# Nanobody variants against a DUF5615 domain

The target is a bacterial DUF5615 domain-containing protein.

Target sequence: MASVGHDVVWAGDWPEDPGDEIILARAYDDRGILVTLDKDFGELAVFRGSPHCGILRLVDFRASQQAAVCVQVLRKHADELAAGAIITAEPGILRIRNPHHPPS

Starting nanobody, numbered sequentially along the chain: EVQLLESGGGLVQAGDSLRLSCAASGRLFSSSAMGWFRQAPGKEREFVAAITSKGGSTYYADSVKGRFTISRDNAKNTVYLQMNSLKPEDTAIYYCAAAEYWIKRFAGSVEAYQYWGQGTQVTVSS

Predicted complex (target, then binder):
Amino acid sequence: MASVGHDVVWAGDWPEDPGDEIILARAYDDRGILVTLDKDFGELAVFRGSPHCGILRLVDFRASQQAAVCVQVLRKHADELAAGAIITAEPGILRIRNPHHPPS
Amino acid sequence: EVQLLESGGGLVQAGDSLRLSCAASGRLFSSSAMGWFRQAPGKEREFVAAITSKGGSTYYADSVKGRFTISRDNAKNTVYLQMNSLKPEDTAIYYCAAAEYWIKRFAGSVEAYQYWGQGTQVTVSS
């Protein structure tokens, strides 16, 4: 079941509204990879077992860099994200937290 | 290889309507968001409209809201831009673009789109 690319959901559109659990649920319903500027986004909700189709955190990039970085990470790591990985990107550093699943 | 080909440009008068088409080849179309950008002489390429691959959501630059409508026909691998109430300020080369990984936040950024057509000229005379 190789799917075509997922929609991407931007968490920053709700800075004071629904909280991480609701944003994660919306992205999951759409099978979308969630993108955020918040380095701590989703930590509690994921610890509590909330499902997701990938979280990409962009940390400490200038606004003019964010689109290019986001696309670069997605093109290289979309399969890992779709499998539930959480990736944190900072200038010069990429941290990947894979879900605890057996290898293929 | 992905190819995008725009058509439907031309010379029209202010107040007229025009519909642009963008035909996509390859496997890209069904999984991609599609966008329209335009570039007037001496200016940078600017965002016009985008449509997602799923859900049917559409997004527009403020300068075209209420006048332009983006739509897509997935059976024909084609995206359209219906342009109504055209103004001389709309004169530009219009480019079709495709994004494999589309993000609403970056819809107006050329860097979010990986594939581009060669453009079609729209000229609106006053």
């Amino acid at each position: 079941m190789a799917s075509v690319g997922h929609d991407v959901v931007w968490a920053g559109d709700w800075p004071e509204d629904p909280g991480d659990e609701i944003i994660l649920a919306r992205a999951y319903d759409d099978r979308g990879i969630l993108v955020t500027l918040d380095k701590d986004f989703g930590e509690l909700a994921v610890f509590r077992g909330s499902p997701h189709c990938g979280i990409l955190r962009l940390v400490d990039f200038r606004a003019s860099q964010q689109a290019a970085v986001c696309v670069q990470v997605l093109r290289k790591h979309a399969d890992e994200l779709a499998a539930g990985a959480i990736i944190t990107a900072e200038p010069g550093i990429l941290r990947i937290r894979n879900p605890h699943h057996p290898p293929s | 290889e992905v190819q995008l080909l725009e058509s439907g440009g031309g010379l029209v008068q202010a107040g007229d309507s025009l519909r642009l088409s963008c035909a996509a080849s390859g496997r890209l179309f069904s999984s991609s968001a599609m966008g329209w950008f335009r570039q007037a002489p001496g200016k940078e390429r600017e965002f016009v409209a985008a449509i997602t691959s799923k859900g049917g959501s559409t997004y527009y630059a403020d300068s075209v809201k209420g006048r332009f409508t983006i739509s897509r026909d997935n059976a024909k691998n084609t995206v359209y831009l219906q342009m109504n109430s055209l103004k001389p300020e709309d004169t530009a080369i219009y480019y079709c673009a495709a994004a494999e990984y589309w993000i609403k936040r970056f819809a107006g950024s050329v860097e979010a789109y990986q594939y581009w057509g060669q453009g079609t000229q729209v000229t609106v005379s006053s």

All structures and effects described here are computer predictions, and no binding was measured.

## CDR3 and the target's nonpolar surface

Variant 1 makes Y101W, I103S and R105Q in the nanobody's CDR3. Y101 lies against the target's helical L74, R75 and A78; I103 against V8, W10 and C70; and R105 against W10. The variant ranks far worse than the starting design, which remains the incumbent (the best design so far). It has no reliable pose, so new contacts cannot be read. Serine probably leaves the nonpolar patch beneath 103 poorly covered.

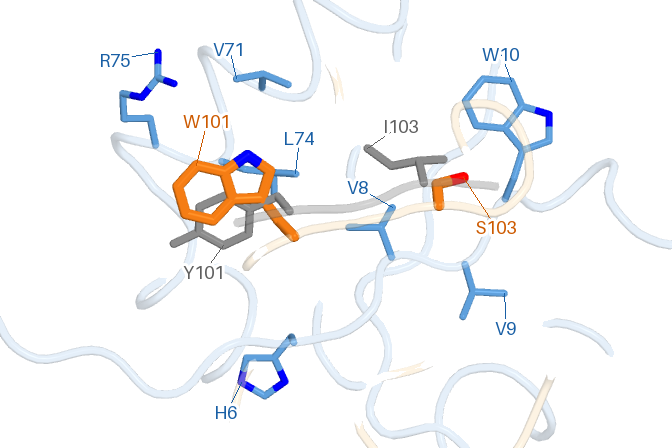
Y101W and I103S near target V8, W10, L74 and R75, with old side chains gray, new ones orange and target residues blue. Each close-up shows one of several predicted models, with close polar atoms joined by dashes; the text follows the consensus of the predictions, so the two can differ.

Variant 2 combines Y101W and I103L with F106E and E111G. F106 rests on target L58, Q66, A67 and C70, and E111 on A68. Predicted binding weakens sharply, and the pose is uncertain. Burying a carboxylate in place of a phenyl ring is a plausible cost.

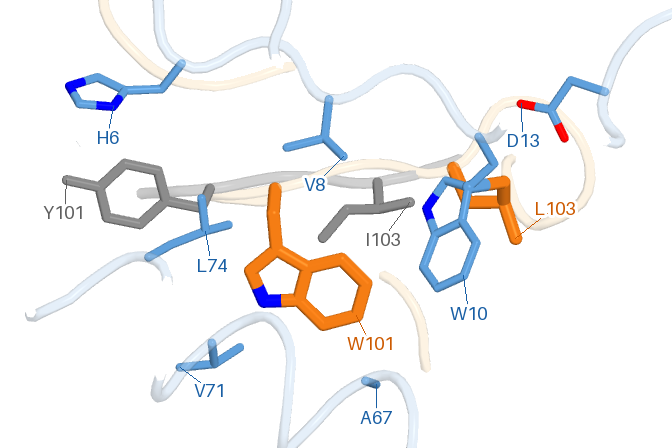
Y101W and I103L near target V8, W10, V71 and L74.

Variant 3 pairs Y101M with K54H in CDR2, where the lysine only grazes target D7. It ranks far worse and cannot be placed reliably. Since K54 contributes little contact, the likelier cause is exchanging a rigid ring at 101 for a flexible chain.

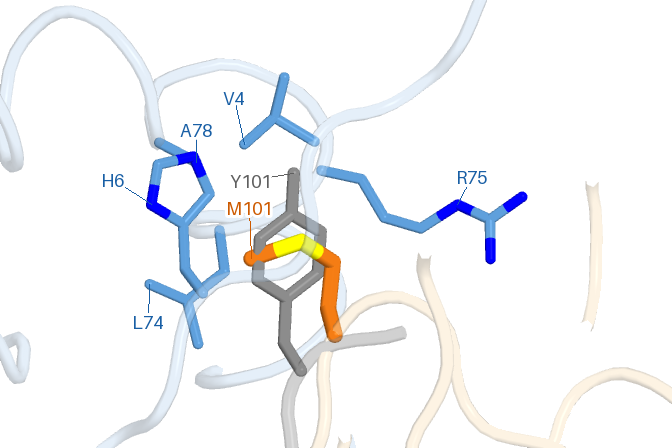
Y101M near target L74, R75 and A78.

Variant 4 makes S31L, at a CDR1 position without steady target contact, and I103Y, over target V8, W10 and C70. The ranking falls steeply, with no dependable pose. Tyrosine may be too large for the space that isoleucine fills.

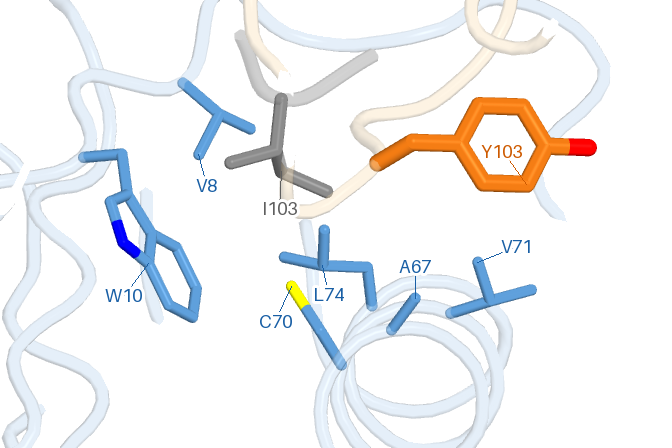
I103Y near target V8, W10 and C70.

Variant 5 alters both nonpolar contacts with Y101Q and I103L. It is predicted to weaken binding greatly, and its placement is unresolved. Glutamine offers the target helix a polar amide instead of a broad ring, which may explain the loss.

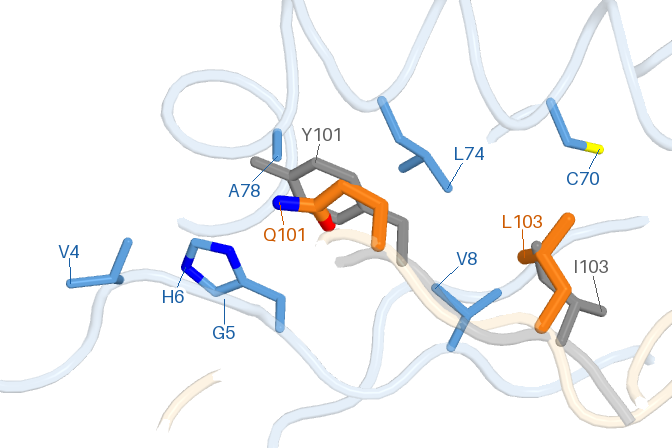
Y101Q and I103L near target V8, C70, L74 and A78.

Variant 6 carries E100Y, Y101L, I103F and E111I, including the glutamate at 100 that forms a salt bridge with target R75. It ranks far worse, with no trustworthy pose. Tyrosine cannot keep that charge pair, and added hydrophobicity apparently does not compensate for the altered shapes.

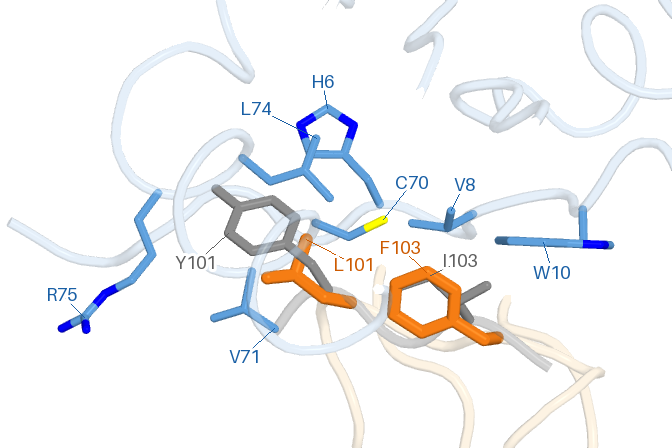
Y101L and I103F near target V8, W10, L74 and R75.

Variant 7 makes Y101V, R105I, E111D and Q114F; the original Q114 touches target V71 and R75. Predicted binding is much weaker and the pose unsettled. Valine is probably too short to span the helix as tyrosine does, though any of these mutations could contribute.

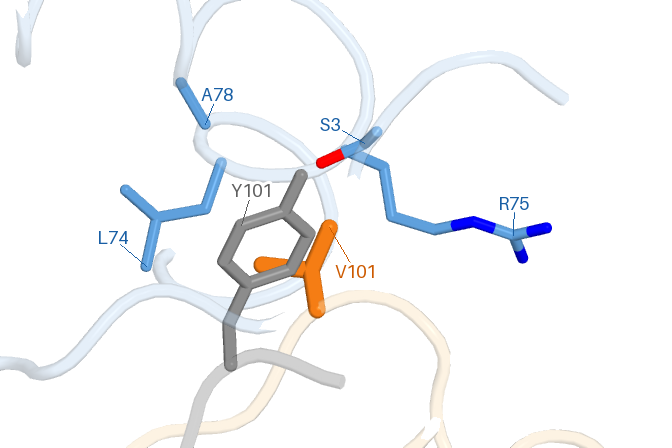
Y101V near target L74, R75 and A78.

Variant 8 joins Y101D to S109L, at a serine that only brushes target A67. This too ranks far worse, without a credible pose. Although target R75 is nearby, aspartate likely makes a poor neighbor for L74 and A78.

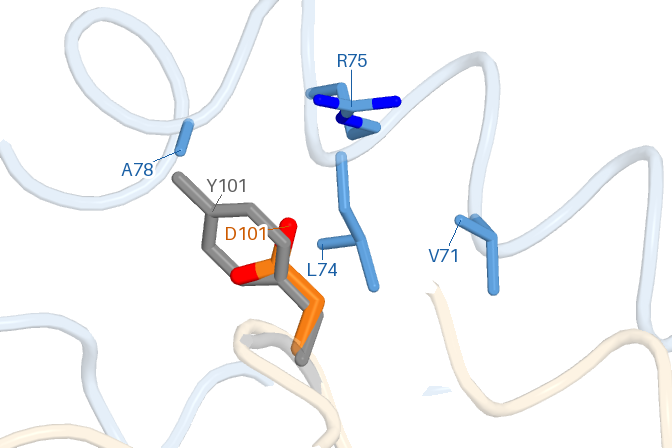
Y101D, laid onto the earlier design's pose, near target L74, R75 and A78.

## The helix around V71 and R75

Variant 9 makes R105K, A112L and Q114E. R105 lies on target W10, A112 skims V71, and Q114 contacts V71 and R75. The variant ranks better and becomes the incumbent. K105 keeps the W10 contact, while L112 touches A67 and V71 only lightly. E114 retains the glutamine's contacts and adds a salt bridge with R75, as E100 loses its own; Y101 also reaches target H6. Position 114 may be the better place for an acid facing R75, but its effect is not isolated.

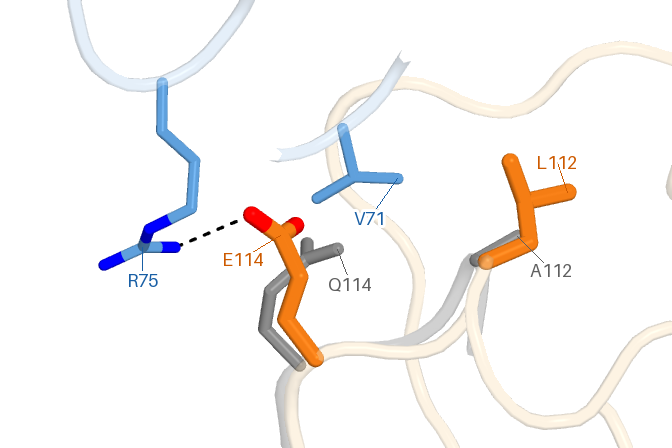
Q114E and A112L near target V71 and R75.

## The surface between W10 and Q66

Variant 10 introduces I103F and F106L and reverts 105 with K105R. In the incumbent, I103 covers target V8, W10 and C70, K105 meets W10, and F106 covers Q66, A67 and C70. The ranking drops heavily, and no firm pose emerges. Arginine was already accommodated at 105, so crowding at 103 or reduced coverage at 106 seems more likely.

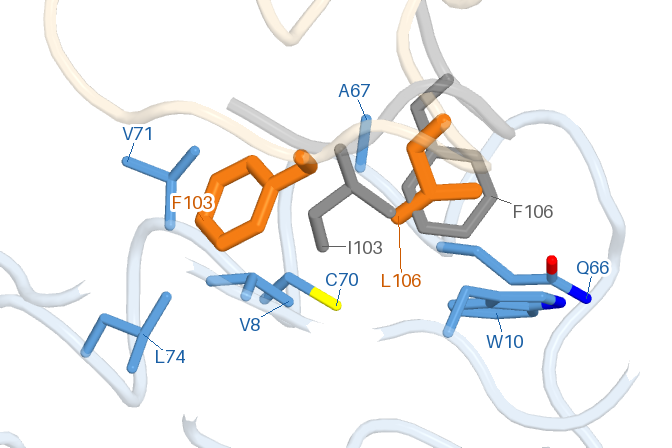
I103F and F106L near target V8, W10, A67 and C70.

Variant 11 changes the same two nonpolar contacts with I103V and F106W. It adds K54R and W102F, at residues that only graze target D7 and V8, respectively. It is predicted to strengthen binding, and all four mutations are carried forward. V103 keeps V8 and W10 but releases C70, while W106 holds Q66, A67 and C70 and extends to V35 and L58. F102 remains marginal, R54 has no steady contact, and the unchanged K104 gains a salt bridge with target D13. A smaller residue at 103 may make room for a larger ring at 106.

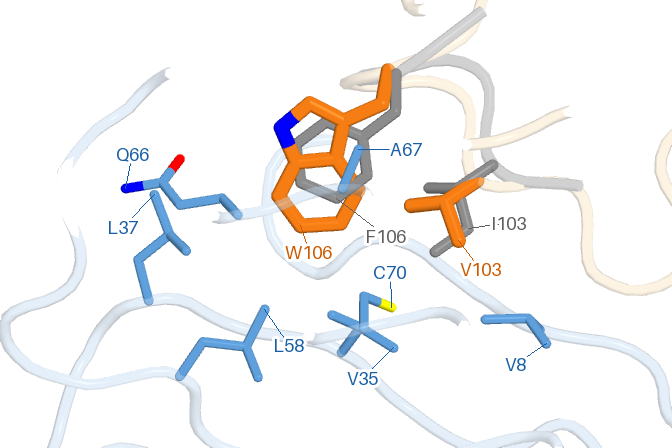
F106W and I103V near target V8, V35, L58 and C70.

Variant 12 makes Y101F, K105R and W106F, at residues facing the target's L74–A78 stretch, W10 and the patch around V35 and C70, respectively. It ranks about level with the incumbent, which is retained. F101 keeps the helix contacts and adds H6 and V8, and R105 stays on W10. F106 loses V35, and E114 loses V71. Unless gains and losses cancel, the tyrosine hydroxyl is dispensable and tryptophan is not essential at 106.

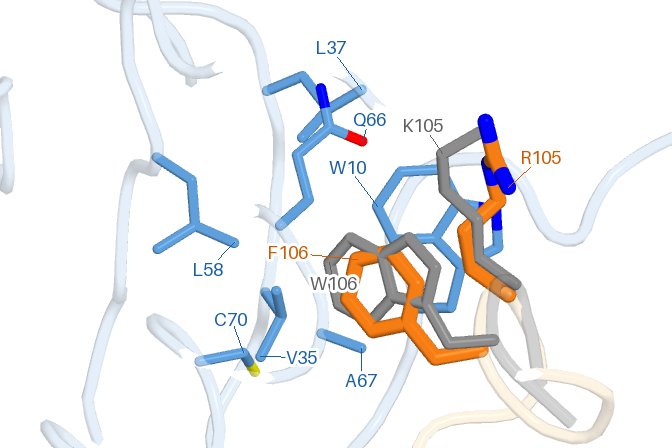
W106F and K105R near target W10, V35, L58 and C70.

## The helix at L74 and the target's N-terminal segment

Variant 13 combines Y101R with K104M, replacing the ring on target L74, R75 and A78 and the lysine paired with D13. Predicted binding is far weaker, and the pose is indeterminate. Methionine cannot form the salt bridge, and arginine at 101 may be repelled by R75.

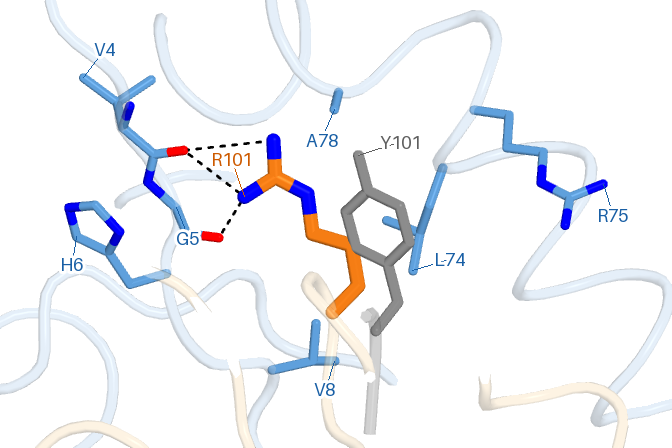
Y101R near target L74, R75 and A78.

Variant 14 makes S30K, S31N and Y101N. S30 has no steady contact, S31 now rests on target V4, and Y101 spans its usual helix site. The variant ranks far worse. K30 finds no stable partner, N31 only brushes V4 and G5, and N101 keeps L74 but loses R75 and A78. The shrunken contact supports the inference that 101 needs a broad side chain.

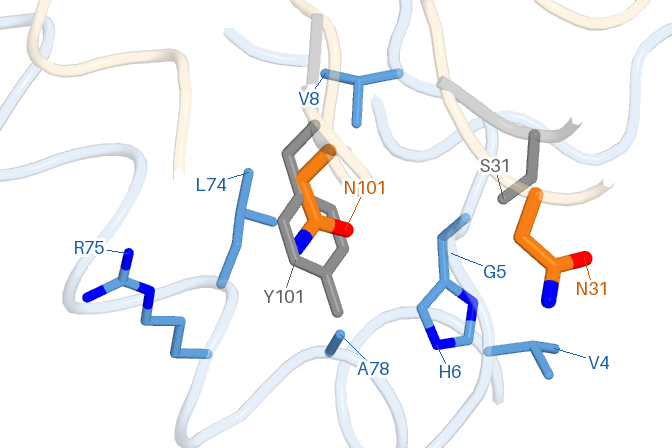
Y101N and S31N near target V4, G5, L74 and R75.

Variant 15 makes V103L, over target V8 and W10, and E114Q, at the residue that touches V71 and pairs with R75. It ranks worse. L103 adds V35, and Q114 contacts V71 and R75 without a salt bridge. The K104–D13 bridge also disappears, and E100 replaces S31 against V4. The lost charge pairs probably outweigh the extra packing, although leucine may itself shift the loop.

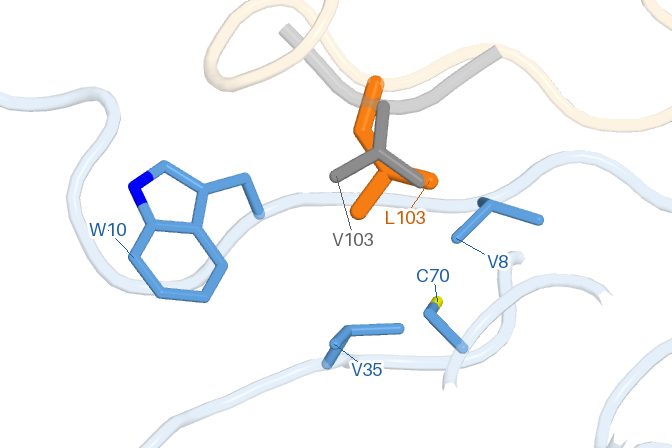
V103L near target V8, W10 and V35.

Variant 16 carries S31R, Y101M and L112Y, at residues that contact target V4, span L74 to A78 and skim V71, respectively. It is predicted to weaken binding severely and lacks a reliable pose. This echoes the earlier variant with methionine at 101, though the bulkier residues at 31 and 112 could also interfere.

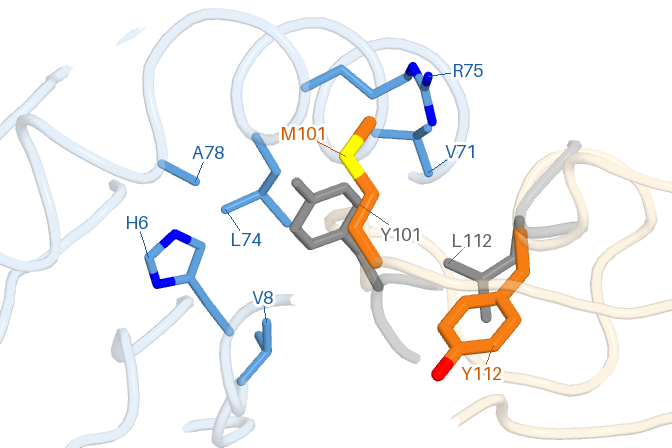
Y101M and L112Y, laid onto the earlier design's pose, near target V71, L74 and R75.

Variant 17 combines Y101M and V103L with E114F and Y115L. Besides the helix and strand contacts of 101 and 103, these alter the salt bridge to target R75 and the faint contact of Y115 with that arginine. The design ranks far worse and cannot be confidently positioned. Losing both the ring and the acid beside R75 is a likely cause.

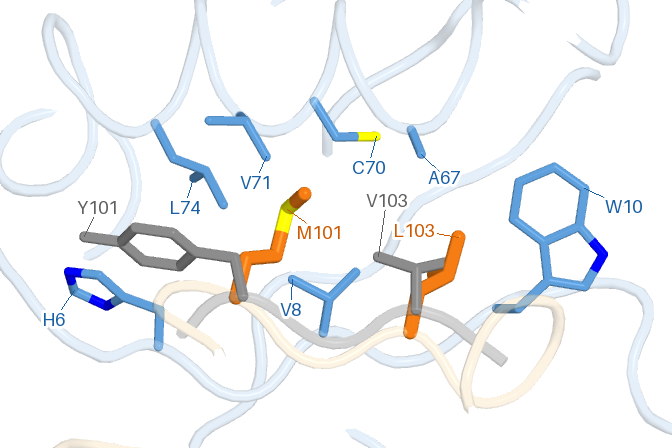
Y101M and V103L near target V8, W10, V71 and L74.

## The loops at D7 and D13

Variant 18 makes G55N, at a CDR2 position with no steady contact, and K104T, at the lysine that touches target D13 and forms a salt bridge with it. The variant ranks better and replaces the incumbent. T104 stays against D13 and hydrogen-bonds to it. N55 has no steady contact, but its neighbor R54 now meets D7. A short hydroxyl side chain may suit D13 at less conformational cost than lysine, or N55 may help position CDR2; the two effects cannot be separated.

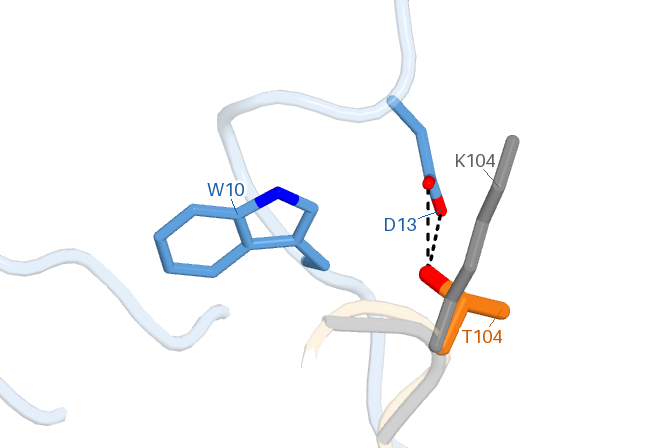
K104T near target W10 and D13.

## The resulting interface

Variant 18 is the best design overall and ranks far better than the start, with a confidently predicted interface. It carries K54R, G55N, W102F, I103V, K104T, R105K, F106W, A112L and Q114E.

Final sequence: EVQLLESGGGLVQAGDSLRLSCAASGRLFSSSAMGWFRQAPGKEREFVAAITSRNGSTYYADSVKGRFTISRDNAKNTVYLQMNSLKPEDTAIYYCAAAEYFVTKWAGSVELYEYWGQGTQVTVSS

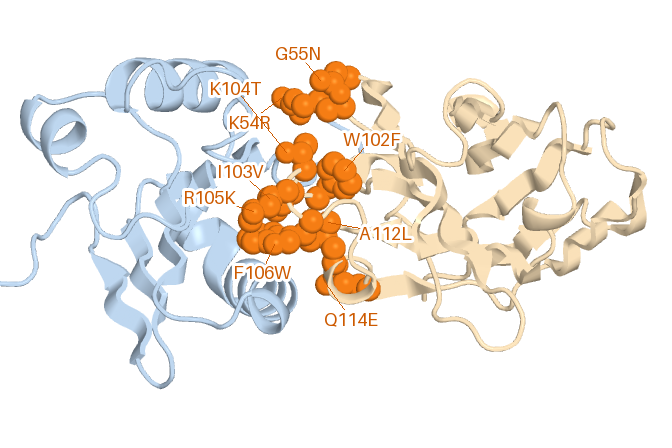
The final complex, with the target pale blue, the nanobody pale orange and side chains that differ from the start as orange spheres.

The predictions favor a nonpolar CDR3 core with polar contacts at its edges, although every variant changed several residues and individual assignments remain inferences. Binder position 101 favors tyrosine or phenylalanine across target H6, V8, L74, R75 and A78. Position 106 favors an aromatic ring, with tryptophan reaching V35, L37, L58, Q66, A67 and C70. Position 103 suits a compact branched residue, valine or isoleucine, against V8.

Around this core, the predictions favor glutamate at 114 beside target V71 and R75, lysine or arginine at 105 against W10, and a hydrogen-bond donor such as threonine at 104 for D13. In the final model, binder R54 also forms a salt bridge with D7, and E111 rests on A68.

The changes to avoid are those seen only in variants that rank far worse: tryptophan or nonaromatic residues at 101, serine or aromatic rings at 103, and glutamate or leucine at 106.